The site targeted here, on a single-stranded DNA-binding protein from Bacteroidales, poses a problem of mixed chemistry. Its strands and loops expose aromatic rings among both acidic and basic side chains, so a binder has to cover greasy surface while accommodating the charges beside it. All structures and effects on binding described here come from computer prediction, not laboratory experiment.

Target sequence: MKKFENTFAVSGFVGRDAEIRQFANTSVARFSMAVGRTEKSGDESTRISAFMNIEAWRKNEKAESFDILTKGSLITVEGHFKPEEWTDADGVKHNRVILVATRFYPTADKEQKAEKQEKES

Starting binder sequence: QPNYEIFTVAEIFRQANLVGDYLDDEEDDLSHYFLRRAMDAEDRGISEVVFSREEAAAFRALIEIYRRRAQ

Predicted complex (target, then binder):
């Protein structure tokens, strides 16, 4: 049986402190990241970014890992897409894609320090 | 006609609070779907969620798996 690929990896700044909901045994963090791309026109390039909404789930005993999900933190997220469809009470069909973070961690310290020095100078 | 069942947001949260420790990773993913549907409703001030008959059966099956494993 073949498995189909379904993964993503992105780095970017957290847009707002994560909204955390705790249930009896598990917790979810909902947050956003500024994720961008560089568009080229000849020799010129322009950075374009937008916020992407991401969620992460952890058992409550591991939910302290959410502490890094604060506004302005530079993080790397690895995860997968969860497509969803449902029909609401009015008979209207909905379709969306959920971005689920499997792993998330601070981006390397050297890169963070170099980037901060450039912005300050 | 009645291919849908209605659950309250409170009922979904109560049931999900029972199941979290006894599920494998794939069953956890299914439980997260039901919790997300309830959180979406709650965020909009809506107290009920409409599930298809298939979704309702899957939700009940998940709760039954938990109850068997919690023995």
């Amino acid at each position: 049986m073949k498995k189909f690929e379904n993964t993503f990896a992105v780095s970017g700044f957290v847009g707002r402190d994560a909204e955390i909901r705790q249930f009896a045994n598990t917790s979810v963090a909902r947050f956003s990241m500024a994720v961008g791309r560089t568009e080229k026109s000849g020799d010129e390039s322009t950075r374009i970014s937008a916020f992407m909404n991401i969620e992460a789930w952890r058992k409550n005993e591991k939910a302290e890992s959410f502490d890094i999900l604060t506004k302005g933190s530079l993080i790397t997220v690895e995860g997968h897409f969860k497509p969803e469809e449902w029909t609401d009470a009015d008979g209207v069909k909905h379709n969306r894609v959920i971005l689920v973070a499997t792993r998330f961690y601070p981006t390397a310290d050297k890169e963070q320090k170099a980037e901060k020095q450039e912005k300050e100078s | 006609q009645p291919n849908y069942e209605i659950f309250t947001v409170a009922e979904i949260f109560r049931q999900a609070n029972l199941v979290g420790d006894y599920l494998d990773d794939e069953e956890d993913d299914l439980s997260h779907y039901f919790l997300r549907r309830a959180m979406d409703a709650e965020d909009r001030g809506i107290s009920e969620v409409v599930f298809s008959r298939e979704e309702a059966a899957a939700f009940r099956a998940l709760i039954e798996i938990y109850r068997r494993r919690a023995q």

The starting design, a 71-residue minibinder, meets the target mainly through its second helix, with further contacts from the first helix, the loop between them and a strand. Each round is compared with the reference, the best design so far, which at first is the starting design.

## Round 1: position 32

On the binder's second helix, histidine 32, which rests against the target's Trp57, is changed to lysine. The variant outperforms the starting design in silico and becomes the reference.

Lys32 keeps the tryptophan contact, and a long, positively charged side chain may suit that ring better than histidine does. Other contacts shift too: the target's Lys59 trades the binder's Asp28 for Asp21 as its salt-bridge partner, and the binder's Asn17 loses a hydrogen bond to the target's Ala24. The gain therefore need not be purely local.

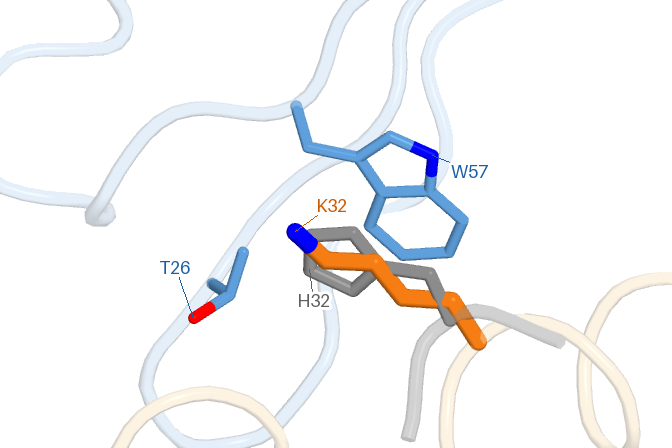
Histidine 32 to lysine near Thr26 and Trp57, with the old side chain in gray, the new one in orange and target residues in blue. Here and below, any dashes link polar atoms that lie close in one sampled model; the text goes by what most predictions agree on, which may be fewer bonds.

## Round 2: position 35

Leucine 35, a turn further along the same helix, touches the target's Phe23 and Trp57. Changing it to aspartate is predicted to be strongly deleterious, and the reference stands.

The variant has no reliable predicted placement on the target, so its contacts cannot be read. A carboxylate pushed against these aromatic rings would probably give up water without finding a compensating partner.

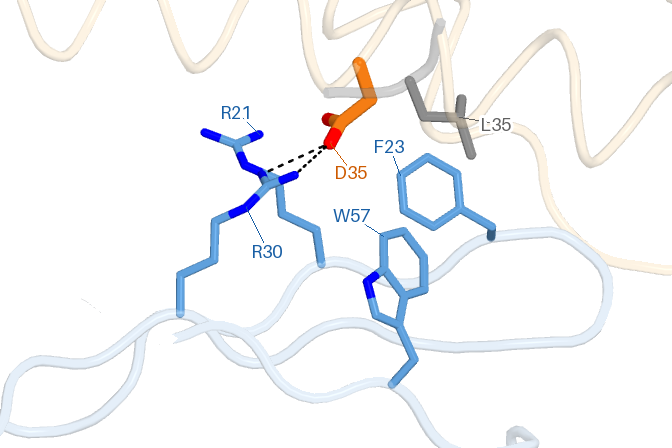
Leucine 35 to aspartate, with the target's Arg21, Phe23, Arg30 and Trp57.

## Round 3: position 33

This round changes tyrosine 33 to phenylalanine, removing the hydroxyl from a second-helix ring that lies against the target's Glu84. The result is expected to be a weaker binder and is set aside.

Phe33 still touches Glu84, and the contacts offer no explanation for the decline.

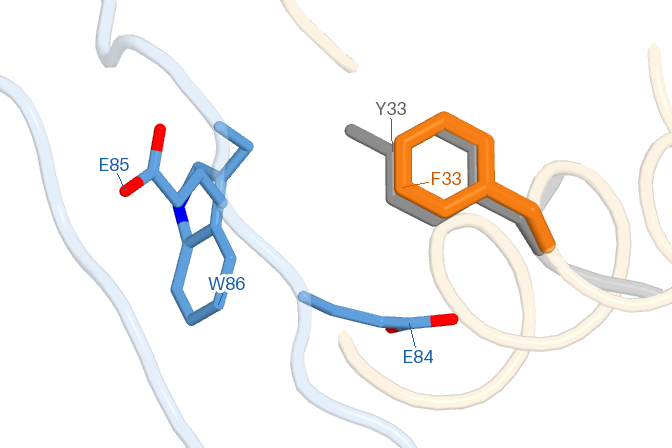
Tyrosine 33 to phenylalanine beside the target's Glu84, Glu85 and Trp86.

## Round 4: position 17

In the first helix, asparagine 17 only grazes Ala24 and Asn25 in a target loop. The change of asparagine 17 to aspartate underperforms in silico, leaving the reference as it is.

Asp17 does form a hydrogen bond to the backbone of Ala24. In this setting, the bond may not repay the cost of partly shielding a charge from water.

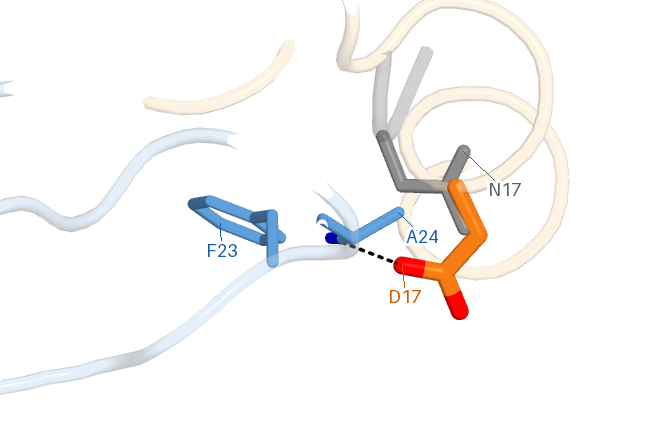
Asparagine 17 to aspartate next to the target's Phe23 and Ala24.

## Round 5: positions 16, 17, 19 and 33

Four changes arrive together: alanine 16 to glycine, asparagine 17 to aspartate, valine 19 to leucine and tyrosine 33 to phenylalanine. Beforehand, Ala16 in the first helix has no lasting target contact, Asn17 skims the target's Ala24 and Asn25, and Tyr33 meets its Glu84. Val19, in the binder's loop, touches the target's Thr26 and Trp57 and makes a backbone hydrogen bond to Thr26. The combination is predicted to boost binding, and all four changes enter the reference.

Gly16 brushes the target's Phe23, while Asp17 sits against Ala24 and hydrogen-bonds with both Ala24 and Asn25. Leu19 keeps the Thr26 and Trp57 contacts without the backbone bond, and Phe33 now reaches Trp86 as well as Glu84. Since the changes at 17 and 33 were each unfavorable alone, the set may work by seating the binder a little differently. No single change can take the credit.

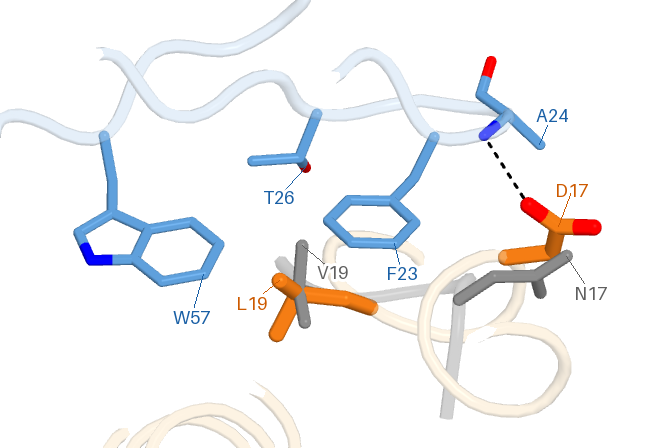
Valine 19 to leucine and asparagine 17 to aspartate, with the target's Phe23, Ala24, Thr26 and Trp57.

## Round 6: position 39

Methionine 39 extends from the second helix to the target's Val28 and Arg30. Replacing it with asparagine is predicted to be neutral, so methionine stays.

Asn39 retains Arg30 but lets go of Val28, and the binder's Asp21 comes to rest against the target's Asn25. Position 39 apparently tolerates a smaller, polar residue, perhaps because it borders charged surface.

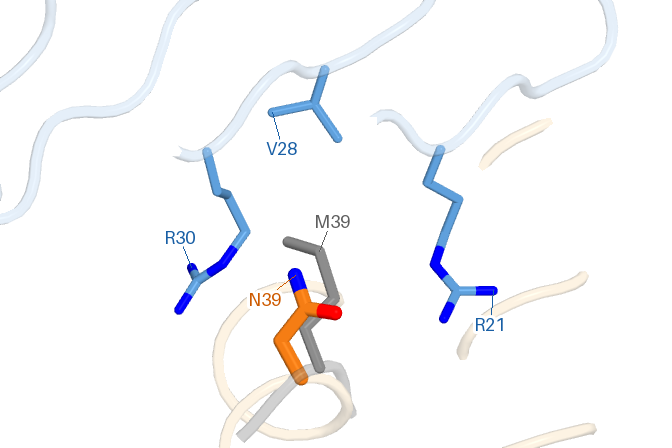
Methionine 39 to asparagine among the target's Arg21, Val28 and Arg30.

## Round 7: position 43

Aspartate 43, late in the second helix, forms a salt bridge with the target's Arg30 but also lies near the like charge of Glu19. It is changed to tyrosine. This is expected to hurt binding considerably and is not kept.

Tyr43 leans on the target's Glu19, and the binder's Asp40 takes up the bridge to Arg30. Farther away, the binder's Leu19 loses the target's Thr26 and Trp57, and Asp17 no longer sits snugly on Ala24. The bulky ring and missing charge plausibly shift the whole binder, costing more than relief from repulsion returns.

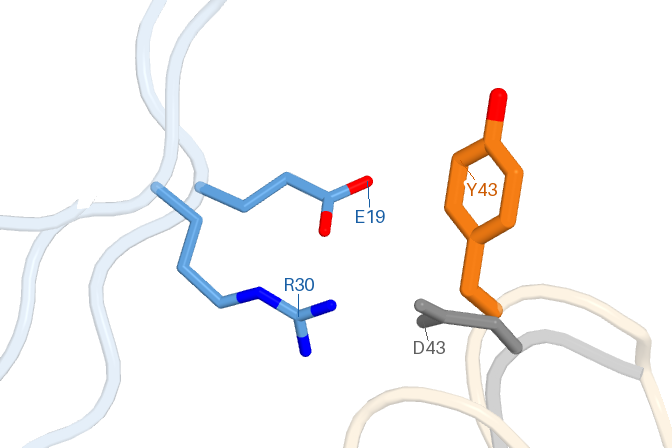
Aspartate 43 to tyrosine near the target's Glu19 and Arg30.

## Round 8: position 35

Leucine 35, still in contact with the target's Phe23 and Trp57, is now changed to serine. The variant is expected to be a much weaker binder, and leucine remains.

Ser35 makes only slight contact with Trp57, and the binder's Leu19 also comes away from the target's Thr26 and Trp57. Serine is uncharged, so charge alone is unlikely to account for the aspartate result. Both outcomes suggest a need for nonpolar bulk here.

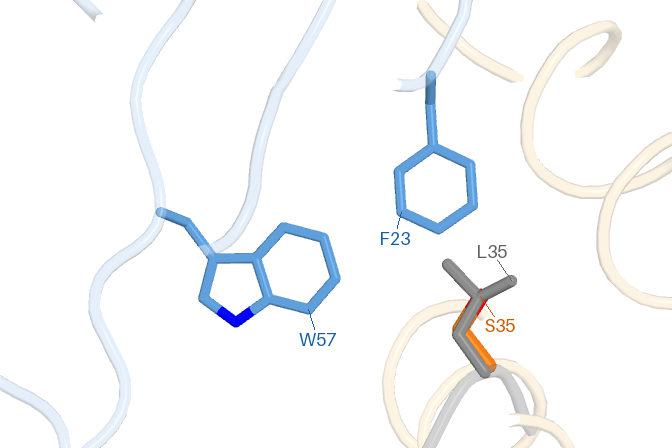
Leucine 35 to serine, with the target's Phe23 and Trp57.

## Round 9: positions 17, 32, 35 and 37

This round combines aspartate 17 to asparagine, lysine 32 to glycine, leucine 35 to valine and arginine 37 to alanine. In the reference, Asp17 holds the target's Ala24 and Asn25, Lys32 touches Trp57, Leu35 touches Phe23 and Trp57, and Arg37 lies against Trp86. Together the changes are predicted to diminish binding sharply, and none is adopted.

No dependable bound arrangement emerges. Shortening the side chains that cover the target's aromatic rings is a likely cause, and glycine may also loosen the helix, but the individual effects cannot be separated.

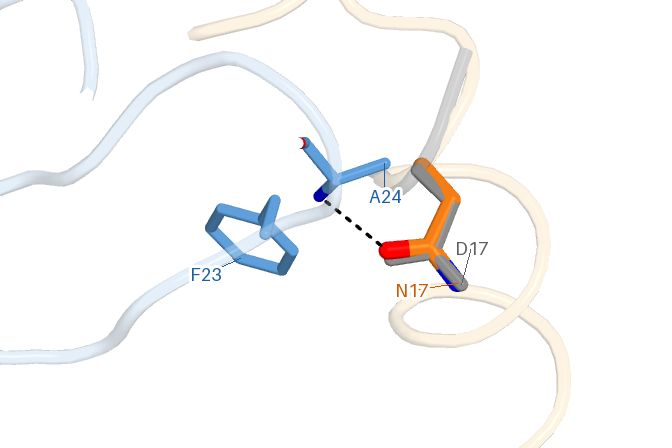
Aspartate 17 to asparagine beside the target's Phe23 and Ala24.

## Round 10: position 55

The binder's own glutamate 55, in its third helix, lightly touches the target's Trp86 and Thr87. A change to proline is expected neither to help nor to hurt, and the reference is unchanged.

Pro55 has no persistent target contact, while the binder's Ser52 gains a hydrogen bond to the backbone of the target's Thr87. The glutamate seems to contribute little at this edge.

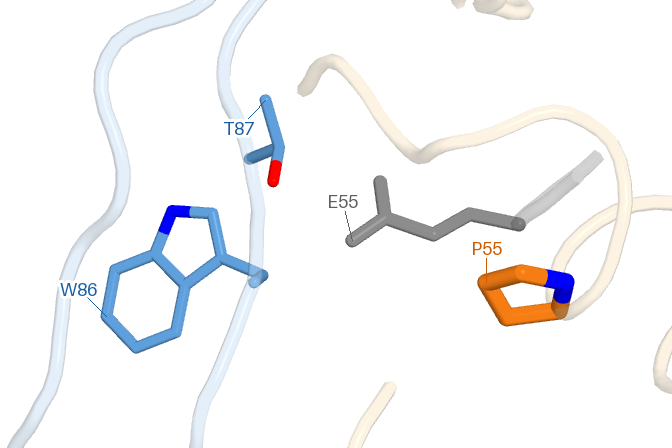
The binder's glutamate 55 to proline, near the target's Trp86 and Thr87.

## Round 11: positions 21, 33, 37 and 52

The changes are aspartate 21 to phenylalanine, phenylalanine 33 to asparagine, arginine 37 to lysine and serine 52 to glycine. Asp21 in the binder's loop and Ser52 in its second strand have only glancing contacts, with the target's Asn25 and Thr87 respectively. Phe33 touches the target's Glu84 and Trp86, and Arg37 also meets Trp86. The set underperforms by a wide margin in silico and is discarded.

Phe21 still only skims Asn25, Asn33 just reaches Lys82 and Glu84, and Lys37 and Gly52 hold no contact. The binder's Tyr4 and Asp17 also loosen their hold on the target's Ala89 and Ala24, respectively. Uncovering Trp86 is a plausible contributor, since flat phenyl and guanidinium groups suit an indole ring, though no change is isolated here.

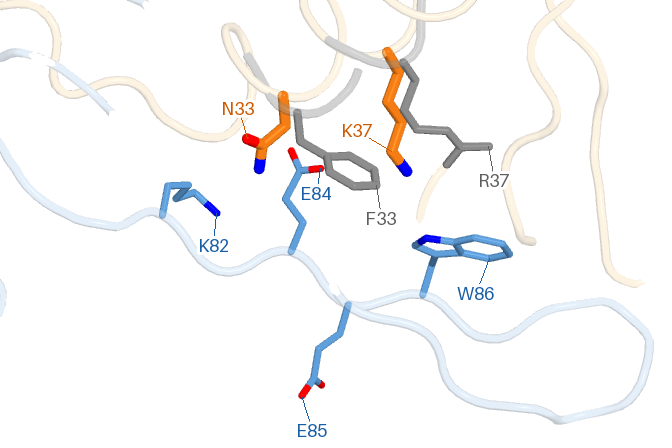
Phenylalanine 33 to asparagine and arginine 37 to lysine, with the target's Lys82, Glu84, Glu85 and Trp86.

## Round 12: position 29

Early in the second helix, aspartate 29 forms a salt bridge with the target's Lys82. The change of aspartate 29 to glutamate is predicted to be beneficial and is carried into the reference.

Glu29 makes the same bridge, so the contacts alone do not explain the gain. The extra methylene may ease the reach to the lysine, and glutamate generally favors a helix more than aspartate does.

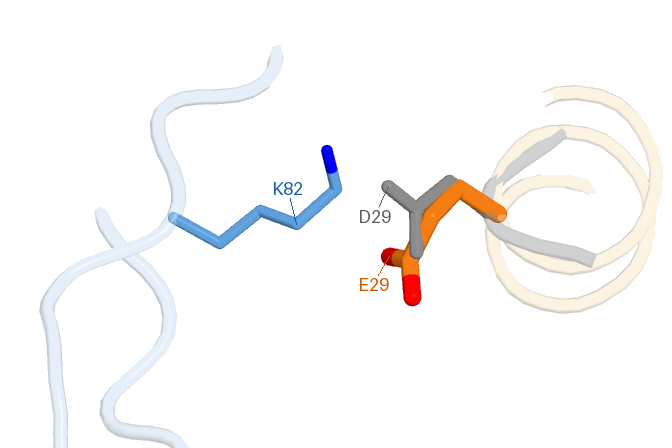
Aspartate 29 to glutamate facing the target's Lys82.

## Round 13: position 32

Lysine 32, lying against the target's Trp57, is changed to glutamine. This is expected to hurt binding, so lysine is retained.

Gln32 keeps the tryptophan contact and adds a hydrogen bond to the target's Lys82, but the binder's Arg36 now sits near the like charges of the target's Lys82 and Arg96. Histidine, lysine and glutamine all touch Trp57, and lysine fares best, which suggests that its full positive charge is useful.

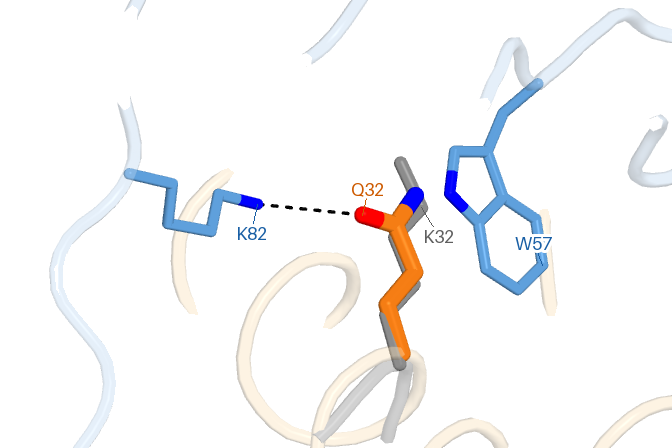
Lysine 32 to glutamine near the target's Trp57 and Lys82.

## Round 14: position 13

From the first helix, phenylalanine 13 lies against the target's Arg21 and Phe23. Changing it to glutamine is predicted to diminish binding, and the reference holds.

Gln13 hydrogen-bonds to Arg21 but gives up the ring's close contact with both residues, and the binder's Asp21 loses a hydrogen bond to the target's Asn25. An exposed polar bond is probably a poor trade for an aromatic face.

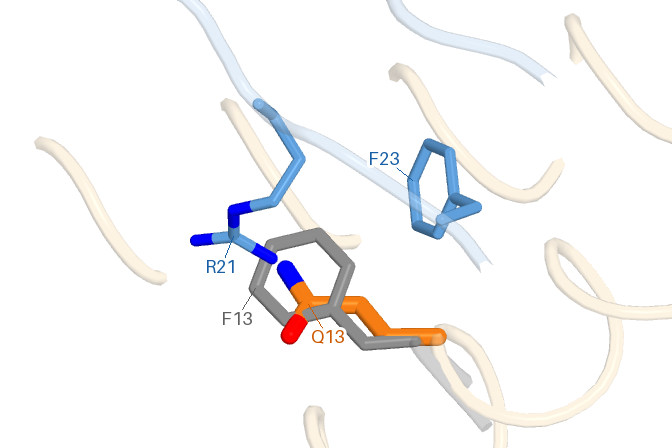
Phenylalanine 13 to glutamine, with the target's Arg21 and Phe23.

## Round 15: position 21

The binder's aspartate 21, which now touches and hydrogen-bonds to the target's Asn25, is changed to valine. In silico the variant underperforms the reference and is dropped.

Val21 touches the target's Thr26 and makes backbone hydrogen bonds with Asn25 and Thr26. In exchange, the binder's Leu19 loses Thr26 and Trp57, and Asp17 loses its bond to Asn25. The loop appears to rearrange around the valine at the expense of more useful contacts.

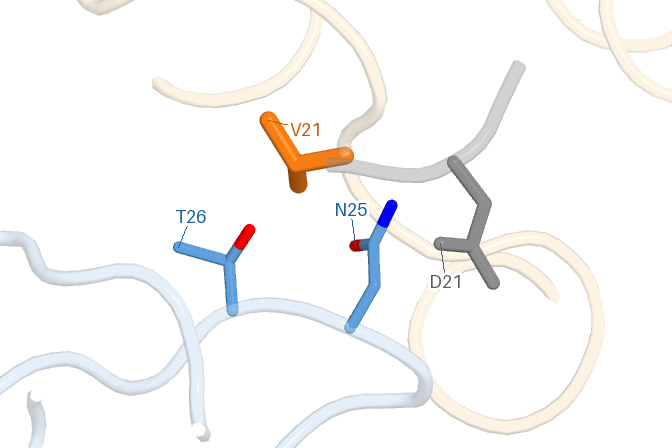
Aspartate 21 to valine beside the target's Asn25 and Thr26, with the old binder overlaid on the new pose.

## Round 16: position 4

Tyrosine 4, on the binder's first strand, rests on Ala89 in a target loop. The change of tyrosine 4 to arginine is predicted to be neutral, and tyrosine stays.

Arg4 keeps that contact and adds a hydrogen bond to the backbone of Ala89 and a salt bridge with the target's Asp90, while the binder's Val50 slips off Ala89. Polar gains at such an exposed edge may be worth little because water competes for them.

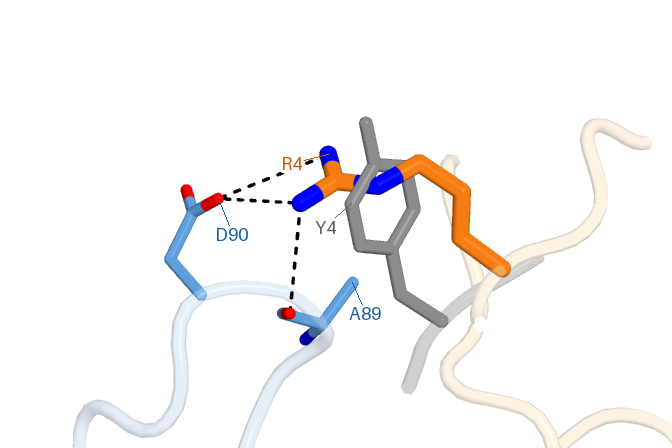
Tyrosine 4 to arginine near the target's Ala89 and Asp90.

## Round 17: position 31

Serine 31, in the second helix, has no lasting contact with the target and is changed to methionine. The variant is expected to be a stronger binder and becomes the reference.

Met31 makes no steady target contact either. The target's Asn25 gains a backbone hydrogen bond with the binder's Leu19 and loses its bond with Asp21. Any benefit is probably indirect, perhaps through a steadier helix or a better-supported loop.

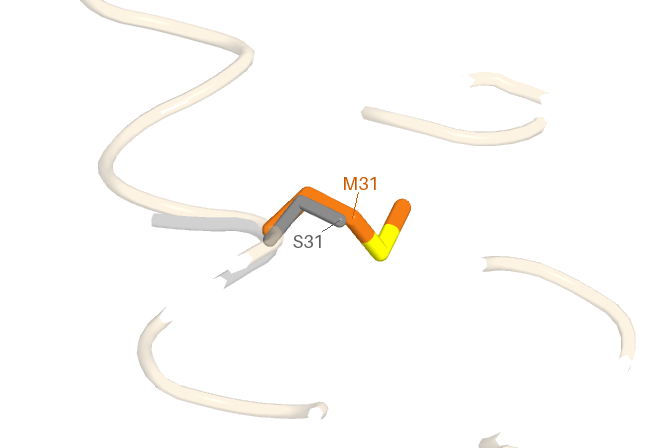
Serine 31 to methionine, with no target residue close enough to be drawn.

## The resulting design

The round 17 variant is the best overall. It far outperforms the starting design in silico, and its interface is predicted with confidence. It carries Gly16, Asp17, Leu19, Glu29, Met31, Lys32 and Phe33 in place of the starting residues.

Final binder sequence: QPNYEIFTVAEIFRQGDLLGDYLDDEEDELMKFFLRRAMDAEDRGISEVVFSREEAAAFRALIEIYRRRAQ

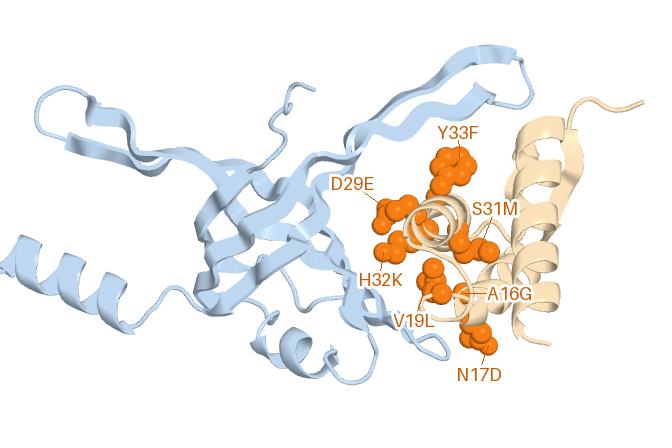
The whole final complex, with the target in pale blue, the binder in pale orange and side chains that differ from the start as orange spheres.

## What this target wants

The predictions favor keeping the target's aromatic rings covered. The clearest need is a sizeable nonpolar side chain at binder position 35, where leucine meets the target's Phe23 and Trp57. Around it, they favor an aromatic ring at 13 and lysine at 32. The binder's Phe33 and Arg37 against Trp86, and its Asp17 and Leu19 along the target's Ala24 to Thr26, are supported mainly as groups.

Among the charges, the predictions favor the binder's Asp43 opposite Arg30, and glutamate over aspartate at 29, although its bridge to Lys82 is not a steady feature of the final model. The binder's Arg36, Asp40 and Glu42 pair with the target's Glu55 and Glu84, Arg96, and Arg21 respectively, but were never varied. Binder positions 4, 39 and 55 each tolerate the one substitution tried, and methionine is preferred to serine at 31 despite making no contact.

The predictions disfavor small polar or acidic residues at 35, a bulky ring at 43, and changes that pull the binder's Leu19 off the target's Trp57. They also give little reason to chase extra hydrogen bonds for their own sake, since several variants add one and fare no better.